# Designing a minibinder for a Labedella cupin domain

The surface this binder covers is made largely of β-strands, with adjoining loops, and mixes aromatic, aliphatic and acidic side chains. It belongs to an (S)-ureidoglycine aminohydrolase cupin domain-containing protein from Labedella.

Target sequence: MPDLVPAPNSVLHLADVALDPLDAGDGAPPTRWTELGPVVDGGGDVVSMGVWEMEPGVAFDTEADEVFVVLSGDGSIDFLDTGEGVVIGAGDLVRLAAGSRTRWTVTRTIRKLYLAP

Starting binder sequence: ETEFEWLLRKYKEALRLYALFVQDPDSPEIIEKIESFFSENRDRLERLKKEYGTHSKEIFAFFAMFEKKVLEKLAQ

Computed backbone of the complex, before any changes:
Amino acid sequence: MPDLVPAPNSVLHLADVALDPLDAGDGAPPTRWTELGPVVDGGGDVVSMGVWEMEPGVAFDTEADEVFVVLSGDGSIDFLDTGEGVVIGAGDLVRLAAGSRTRWTVTRTIRKLYLAP
Amino acid sequence: ETEFEWLLRKYKEALRLYALFVQDPDSPEIIEKIESFFSENRDRLERLKKEYGTHSKEIFAFFAMFEKKVLEKLAQ
């Protein structure tokens, strides 16, 4: 099967990546994703890489370790354990610590590229 | 170890198996390790999905996708 992770010396246009529905639970906004493939670092650790989208609405999660870049869209993340929040949009780099309880509020569909170690 | 810590540890184990599978999807040894992984962990993963399904949704989606890819390979 074709590998979605770009071959060496090639390009993948992330805006064009096809996504599949993700079961986000009852009442959650439509959420879609695809795994692009494992990335193995020089120490042998494996990082998951993929694309994820959430349509406008509110959703709750307990996060795994992750960094992501917002490709498009707008929203905010509230960190329920600290009471702090951040506003996010295209071009932002965000880091999530494992175990963080979050509330996402999406106002324009967010598409993100994520790396989950 | 909490249930969430166990889930993260199993997710990391599965990622390593997935990397091996992507590199050599025809290896009987790798396929056997993956089948054993899911056989050993299926009941607890299903219980946690029912209890915590709105938490860590992307992890459970990964497990489902990975198992589906392996089953599709075995059906060839």

The 76-residue binder meets the target through helix 1, helix 3 and the loop before helix 3. Each candidate is made from the working design, the best so far, and compared with it. All structures and binding effects here are predictions from computer-generated interfaces, not measurements. Mutations always refer to the binder, and target residues are labelled as such.

## Y18I

Tyr18, in helix 1, lies against target Glu35, Gly37 and Pro38. Replacing it with isoleucine is predicted to weaken binding greatly. No reliable pose emerges, so the new contacts are unknown. A short, branched side chain may cover this patch less well than a flat ring.

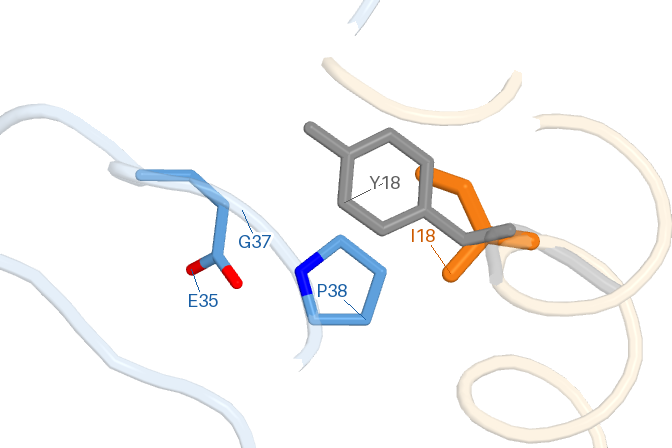
Y18I beside target Glu35, Gly37 and Pro38, with the old side chain gray, the new one orange and target residues blue. Only one of the repeated predictions is pictured each time, with dashes for its possible hydrogen bonds; some don't hold up in repeat predictions, and the text doesn't count them.

## L8R, L15W and S56L

In helix 1, Leu8 touches target Ala64, and Leu15 touches target Val46 and Ser48. The loop's Ser56 hydrogen-bonds to target Asp61 and Thr62. The candidate is predicted to bind far worse and cannot be placed with confidence. Every replacement is larger, so crowding is plausible, but none can be blamed individually.

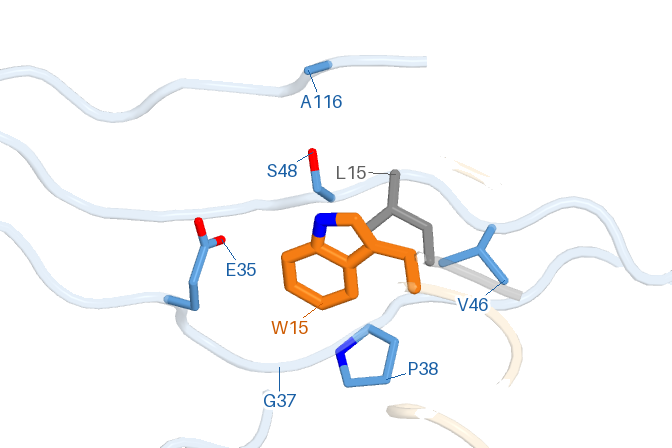
L15W with target residues including Glu35, Val46 and Ser48.

## K12H, L15F, V22F and A61G

Lys12 hydrogen-bonds to the backbone of target Val46 and touches target Pro117. Further along helix 1, Leu15 meets target Val46 and Ser48, and Val22 meets target Pro38. Ala61, in helix 3, rests on target Leu22 and Trp33. The predicted effect is negative, and the pose is too uncertain to explain why.

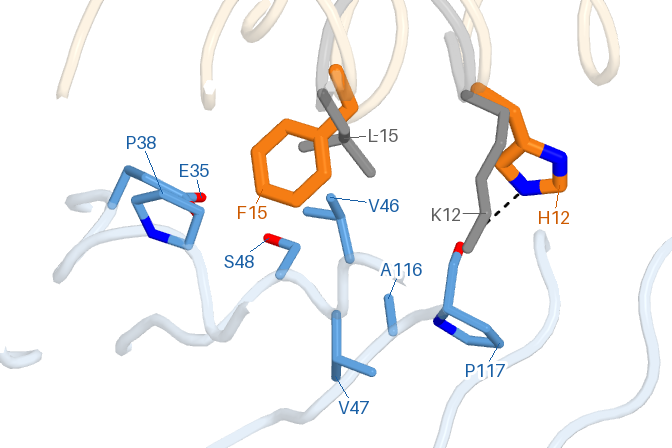
L15F and K12H near target Val46, Ser48 and Pro117.

## L7V and Y11R

In helix 1, Leu7 has no lasting target contact, while Tyr11 only grazes target Ser48 and Ala116. The pair is predicted to strengthen binding and enters the working design.

Arg11 hydrogen-bonds to the backbone of target Pro117, although Lys12 and His55 lose their contacts. Arginine is long and a good donor to backbone oxygens, which may explain the gain, but a contribution from Val7 cannot be excluded.

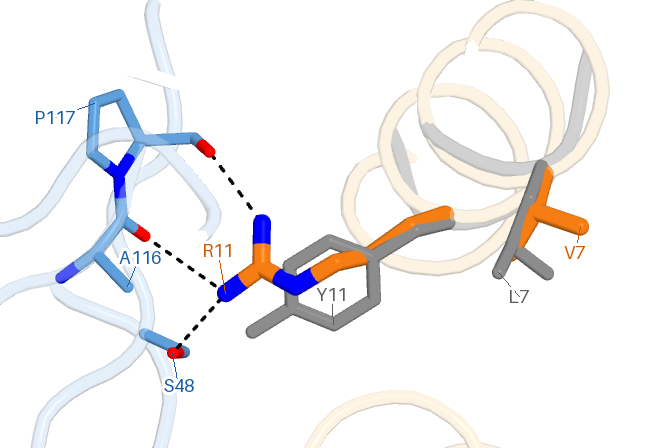
Y11R and L7V with target Ser48, Ala116 and Pro117.

## R16K, Y18H, A19P and T54V

Along helix 1, Arg16 brushes target Val46, Tyr18 covers target Glu35, Gly37 and Pro38, and Ala19 meets target Pro38 and Val46. The loop's Thr54 skims target Ala24 and Phe60. This combination is predicted to bind worse. His18 no longer reaches target Glu35, and Pro19, despite adding contact with target Val40, may distort the helix because proline lacks a backbone NH.

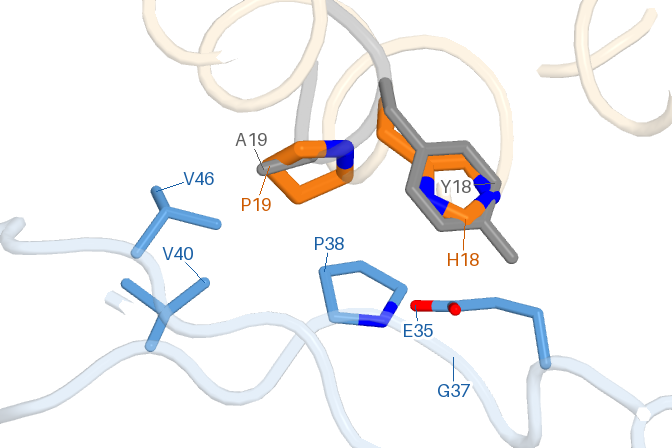
Y18H and A19P with target Glu35, Gly37, Pro38, Val40 and Val46.

## K57G

Lys57, at the start of helix 3, touches target Leu22 and Ala24 and forms a salt bridge with target Asp61. With glycine, predicted binding is essentially unchanged, and the working design keeps lysine. The bridge disappears while Thr54 gains contact with target Gly25, suggesting that the lysine's interactions are modest or easily compensated.

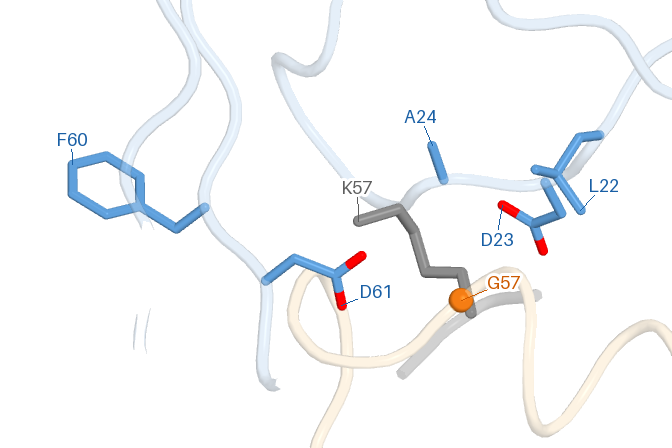
K57G near target Leu22, Ala24 and Asp61.

## L8R, R11Q, K57R and E58V

Leu8 touches target Ala64, Arg11 bonds to target Pro117, and Lys57 pairs with target Asp61. Glu58, in helix 3, touches target Leu22 and hydrogen-bonds to target Trp52. Together the mutations are predicted to weaken binding.

Gln11 loses the backbone bond, Arg57 trades the salt bridge for a bond to the backbone of target Phe60, and Val58 contacts target Trp33. Helix 1 also loses some packing, so a looser hold there may contribute.

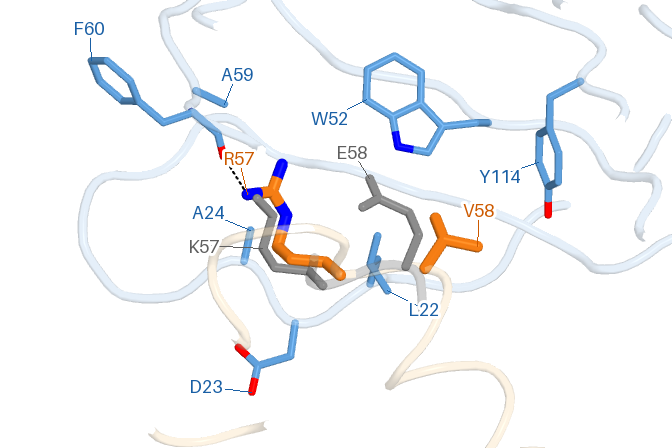
K57R and E58V near target Leu22, Ala24, Trp52 and Phe60.

## M65Q

Met65, in helix 3, lies across target Trp33 and Glu35. The predicted effect of glutamine is strongly negative. Gln65 still touches target Trp33 and hydrogen-bonds to target Asp20, Thr34 and the Glu35 backbone, while Tyr18 leaves target Gly37. Polar groups must shed water to enter an interface, and the new bonds probably fail to repay that cost or replace methionine's nonpolar packing.

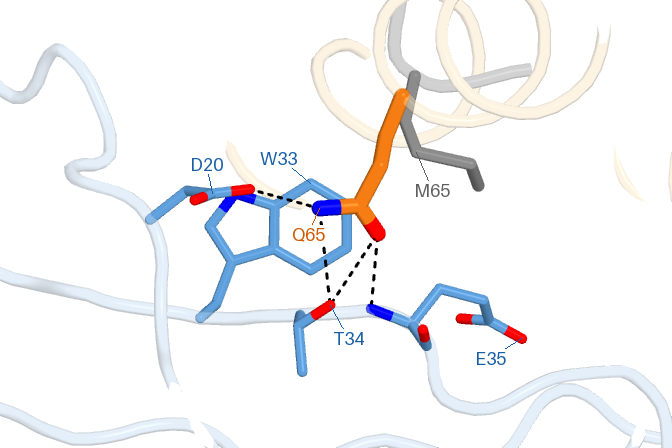
M65Q with target Asp20, Trp33, Thr34 and Glu35.

## A19V

Ala19 sets its methyl group against target Pro38 and Val46. The valine candidate is predicted to bind worse. Val19 keeps those neighbours and adds target Val40, just as proline did, so extra contact is not enough. Alanine may fit the space better, and it favors a helix more than either replacement.

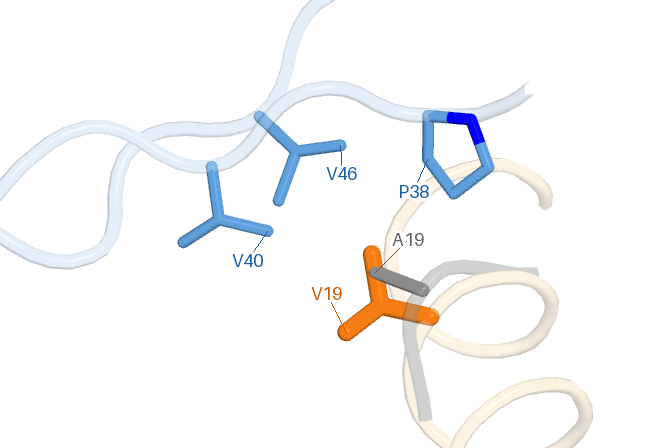
A19V beside target Pro38, Val40 and Val46.

## L15K, R16N and Y18S

Leu15 rests on target Val46 and Ser48, Arg16 grazes target Val46, and Tyr18 spans target Glu35, Gly37 and Pro38. These mutations are predicted to weaken binding. Lys15 gains hydrogen bonds to target Ser48 and the backbone of target Ala116 and Pro117, but Ser18 scarcely reaches target Pro38. Losing the ring may outweigh the new bonds.

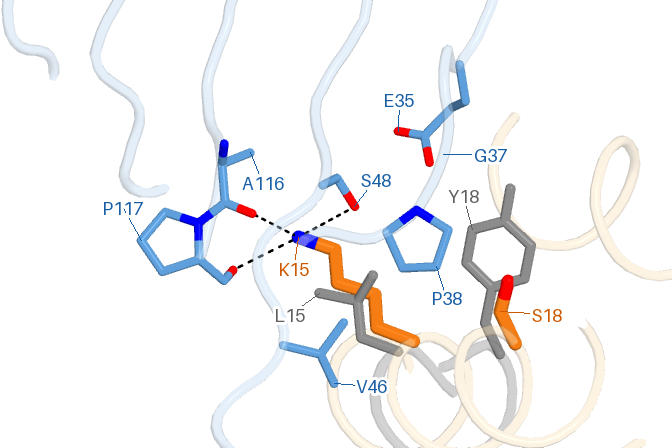
L15K and Y18S near target Pro38, Val46, Ser48 and Pro117.

## L15Y and F62P

Leu15 contacts target Val46 and Ser48, while Phe62, in helix 3, leans on target Glu35. The predicted effect is negative. Tyr15 hydrogen-bonds to target Glu35, but Tyr18 and Val22 lose contacts and Pro62 only brushes target Trp33. Either added bulk at position 15 or a proline within helix 3 could be responsible.

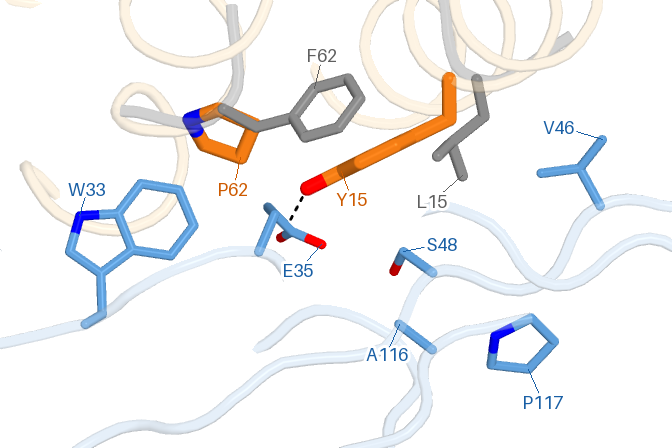
L15Y and F62P near target Trp33, Glu35, Val46 and Ser48.

## E58R

Glu58 touches target Leu22 and hydrogen-bonds to target Trp52, with its negative charge near that of target Asp61. Arginine is predicted to strengthen binding and joins the working design.

Arg58 lies against target Trp33 and Tyr114 and forms a salt bridge with target Glu66. The charge reversal probably exchanges repulsion for attraction, and arginine's flat guanidinium group suits aromatic neighbours. These benefits apparently outweigh the nearby positive charge of target Lys112.

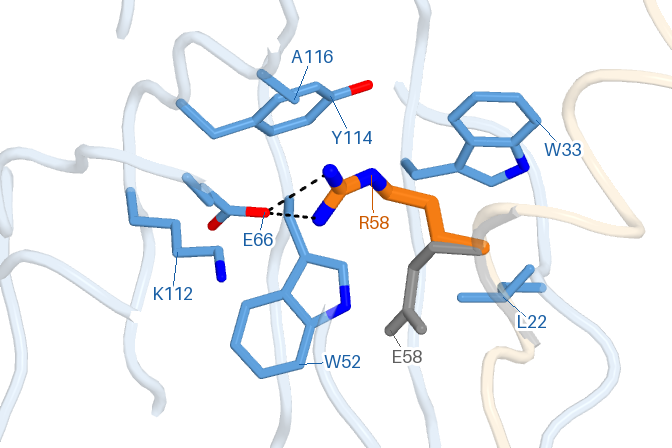
E58R among target Trp33, Trp52, Glu66, Lys112 and Tyr114.

## L8P and K69V

Leu8 meets target Ala64, whereas Lys69, in helix 3, has no persistent target partner. The candidate is predicted to bind worse. Neither new residue holds a contact, and Phe4 loses its packing on target Thr62 and Gly99. That pattern suggests proline disturbs the beginning of helix 1, although its effect is not isolated.

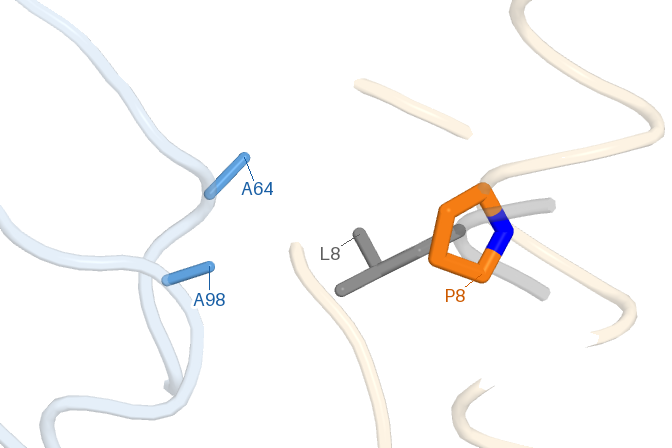
L8P with target Ala64 and Ala98.

## R58E and A61F

Arg58 pairs with target Glu66 and touches target Trp33 and Tyr114; Ala61 meets the same tryptophan. The pair is predicted to weaken binding sharply. Glu58 regains its bond to target Trp52 but sits near target Asp61 again, and Phe61 contacts target Leu22 and Trp33. Losing the salt bridge probably hurts, and the larger ring may add strain.

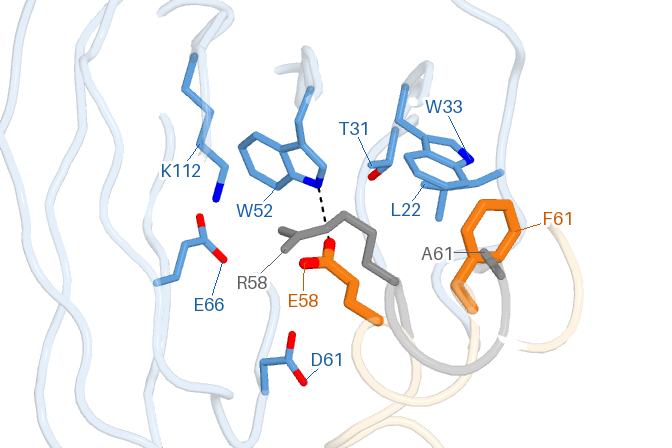
R58E and A61F near target Trp33, Trp52, Asp61 and Glu66.

## G53N, T54G, H55Q and F66L

In the loop, His55 touches target Thr62 and Thr54 skims target Phe60 and Asp61. Neither Gly53 beside them nor Phe66 in helix 3 holds a target contact. The predicted effect is positive, and all four mutations are carried forward.

Gln55 rests on target Phe60 and Asp61 and hydrogen-bonds to both the backbone and side chain of target Thr62. Elsewhere, Lys49 gains a salt bridge with target Asp23. A flexible Gly54 may help position the glutamine's amide, but credit belongs to the set.

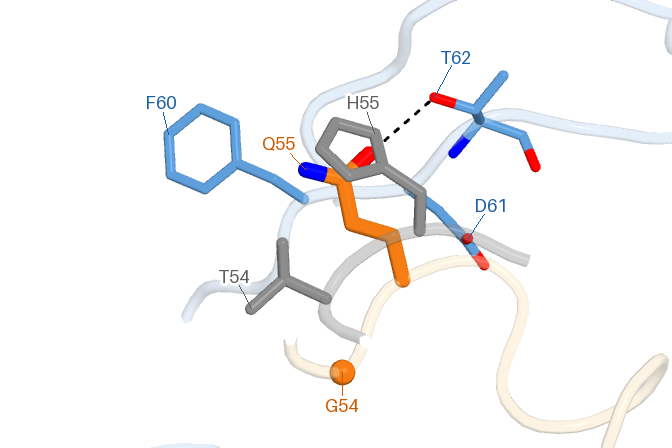
H55Q and T54G with target Phe60, Asp61 and Thr62.

## A19F, K57F and M65Y

Ala19 meets target Pro38 and Val46, Lys57 now hydrogen-bonds to target Thr31, and Met65 covers target Trp33 and Glu35. With these aromatic replacements, the candidate is predicted to bind much worse. Each ring finds target surface, yet Arg11 loses its hold on target Ala116. The added bulk may keep the helices from seating well.

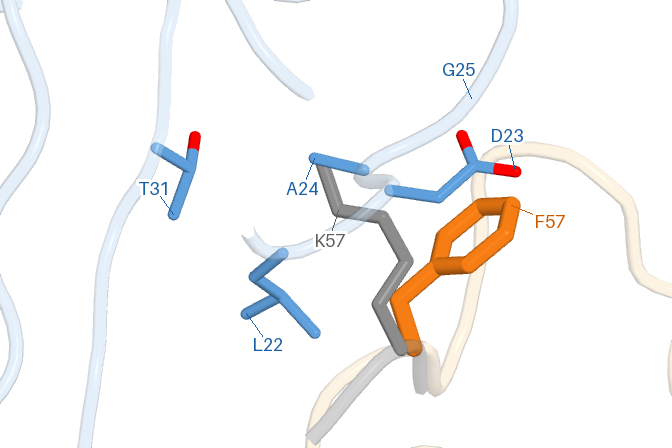
K57F near target Asp23, Ala24, Gly25 and Thr31.

## F4H, L8H, Y18I and F62H

Early in helix 1, Phe4 touches target Thr62, Glu63 and Gly99, and Leu8 touches target Ala64. Tyr18 covers target Gly37 and Pro38 and shares target Glu35 with Phe62. The predicted effect is strongly negative.

The binder shifts, Ile18 loses steady contact, and His4 only grazes target Glu63. His62 hydrogen-bonds to target Glu35, but this probably cannot offset the lost aromatic packing.

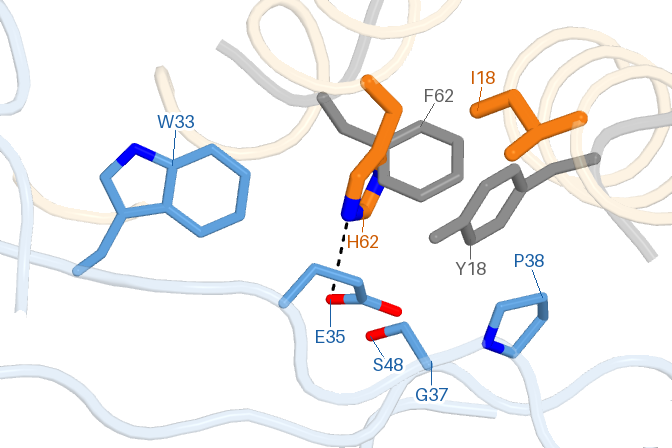
F62H and Y18I near target Trp33, Glu35, Gly37 and Pro38.

## E35Q, Y52F and L71E

The binder's own Glu35 and Tyr52 sit in helix 2, and Leu71 in helix 3, all without sustained target contact. The mutations are predicted to strengthen binding and pass into the working design.

The new residues make no steady contact either, so the explanation is unclear. An indirect effect is possible, since Gln55 and Lys57 gain hydrogen bonds to the backbone of target Asp61 and Phe60, respectively.

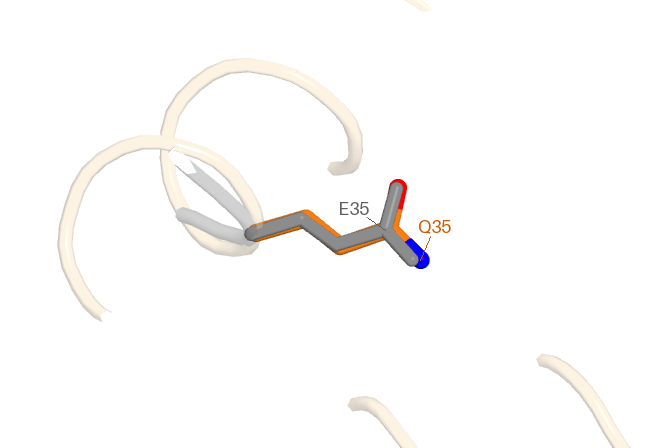
The binder's E35Q, with no target residue near enough to draw.

## R11N, V22Y, G54V and K57S

Arg11 hydrogen-bonds to target Ser48, Ala116 and Pro117, and Val22 touches target Asp3 and Pro38. Gly54 brushes target Asp61, while Lys57 engages target Ala24, Phe60 and Asp61. This candidate is predicted to bind far worse.

Tyr22 gains a bond to the backbone of target Asp3, and Val54 meets target Asp61 and Thr62. However, Asn11 holds no contact and Ser57 keeps only faint ones. These shorter side chains probably cannot reach their former partners. Since K57G was tolerated earlier, position 11 is the likelier suspect of the two.

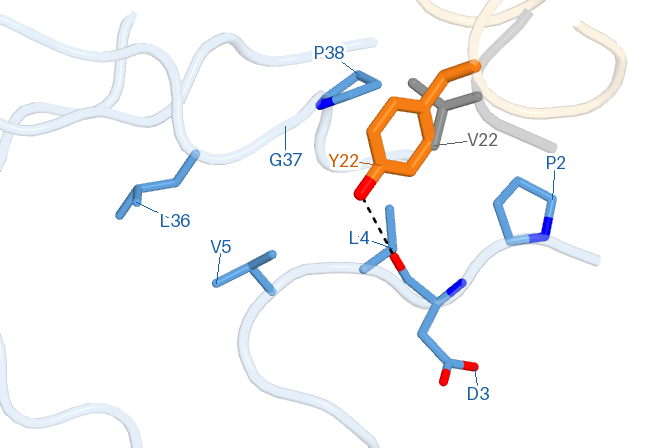
V22Y near target Pro2, Asp3, Leu4, Gly37 and Pro38.

## The resulting design

The best design combines L7V, Y11R, E35Q, Y52F, G53N, T54G, H55Q, E58R, F66L and L71E. It is predicted to bind far better than the starting binder, with a confidently modelled interface.

Final binder sequence: ETEFEWVLRKRKEALRLYALFVQDPDSPEIIEKIQSFFSENRDRLERLKKEFNGQSKRIFAFFAMLEKKVEEKLAQ

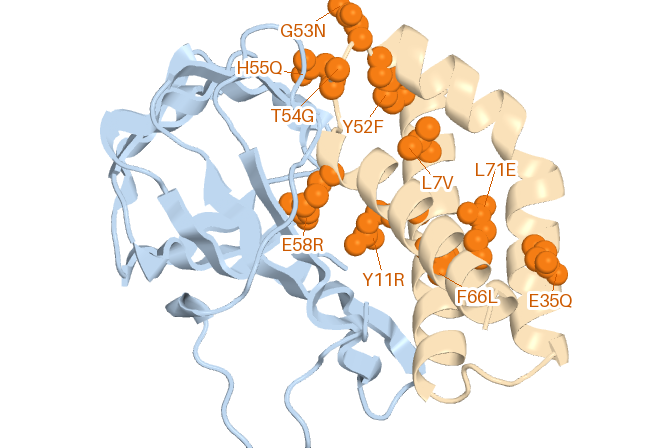
The final complex, with the target pale blue, the binder pale orange and side chains that differ from the start as orange spheres.

## What this target wants from a binder

On helix 1, the predictions favor tyrosine at position 18 over target Gly37 and Pro38, and a small alanine at 19. Evidence from combined mutations also supports leucine at 15 against target Val46 and a long hydrogen-bond donor, arginine, at 11, reaching the backbone of target Ala116 and Pro117.

On helix 3, they favor arginine at 58, paired with target Glu66, and nonpolar methionine at 65 against target Trp33. In the preceding loop, polar Gln55 and Ser56 bond along target Asp61 and Thr62. Phe4 and Phe62 supply further packing, though these loop and phenylalanine positions are never tested alone.

The predictions argue against an acid at 58, prolines within the contacting helices, added bulk at 15 or 19, and trading nonpolar packing for extra hydrogen bonds.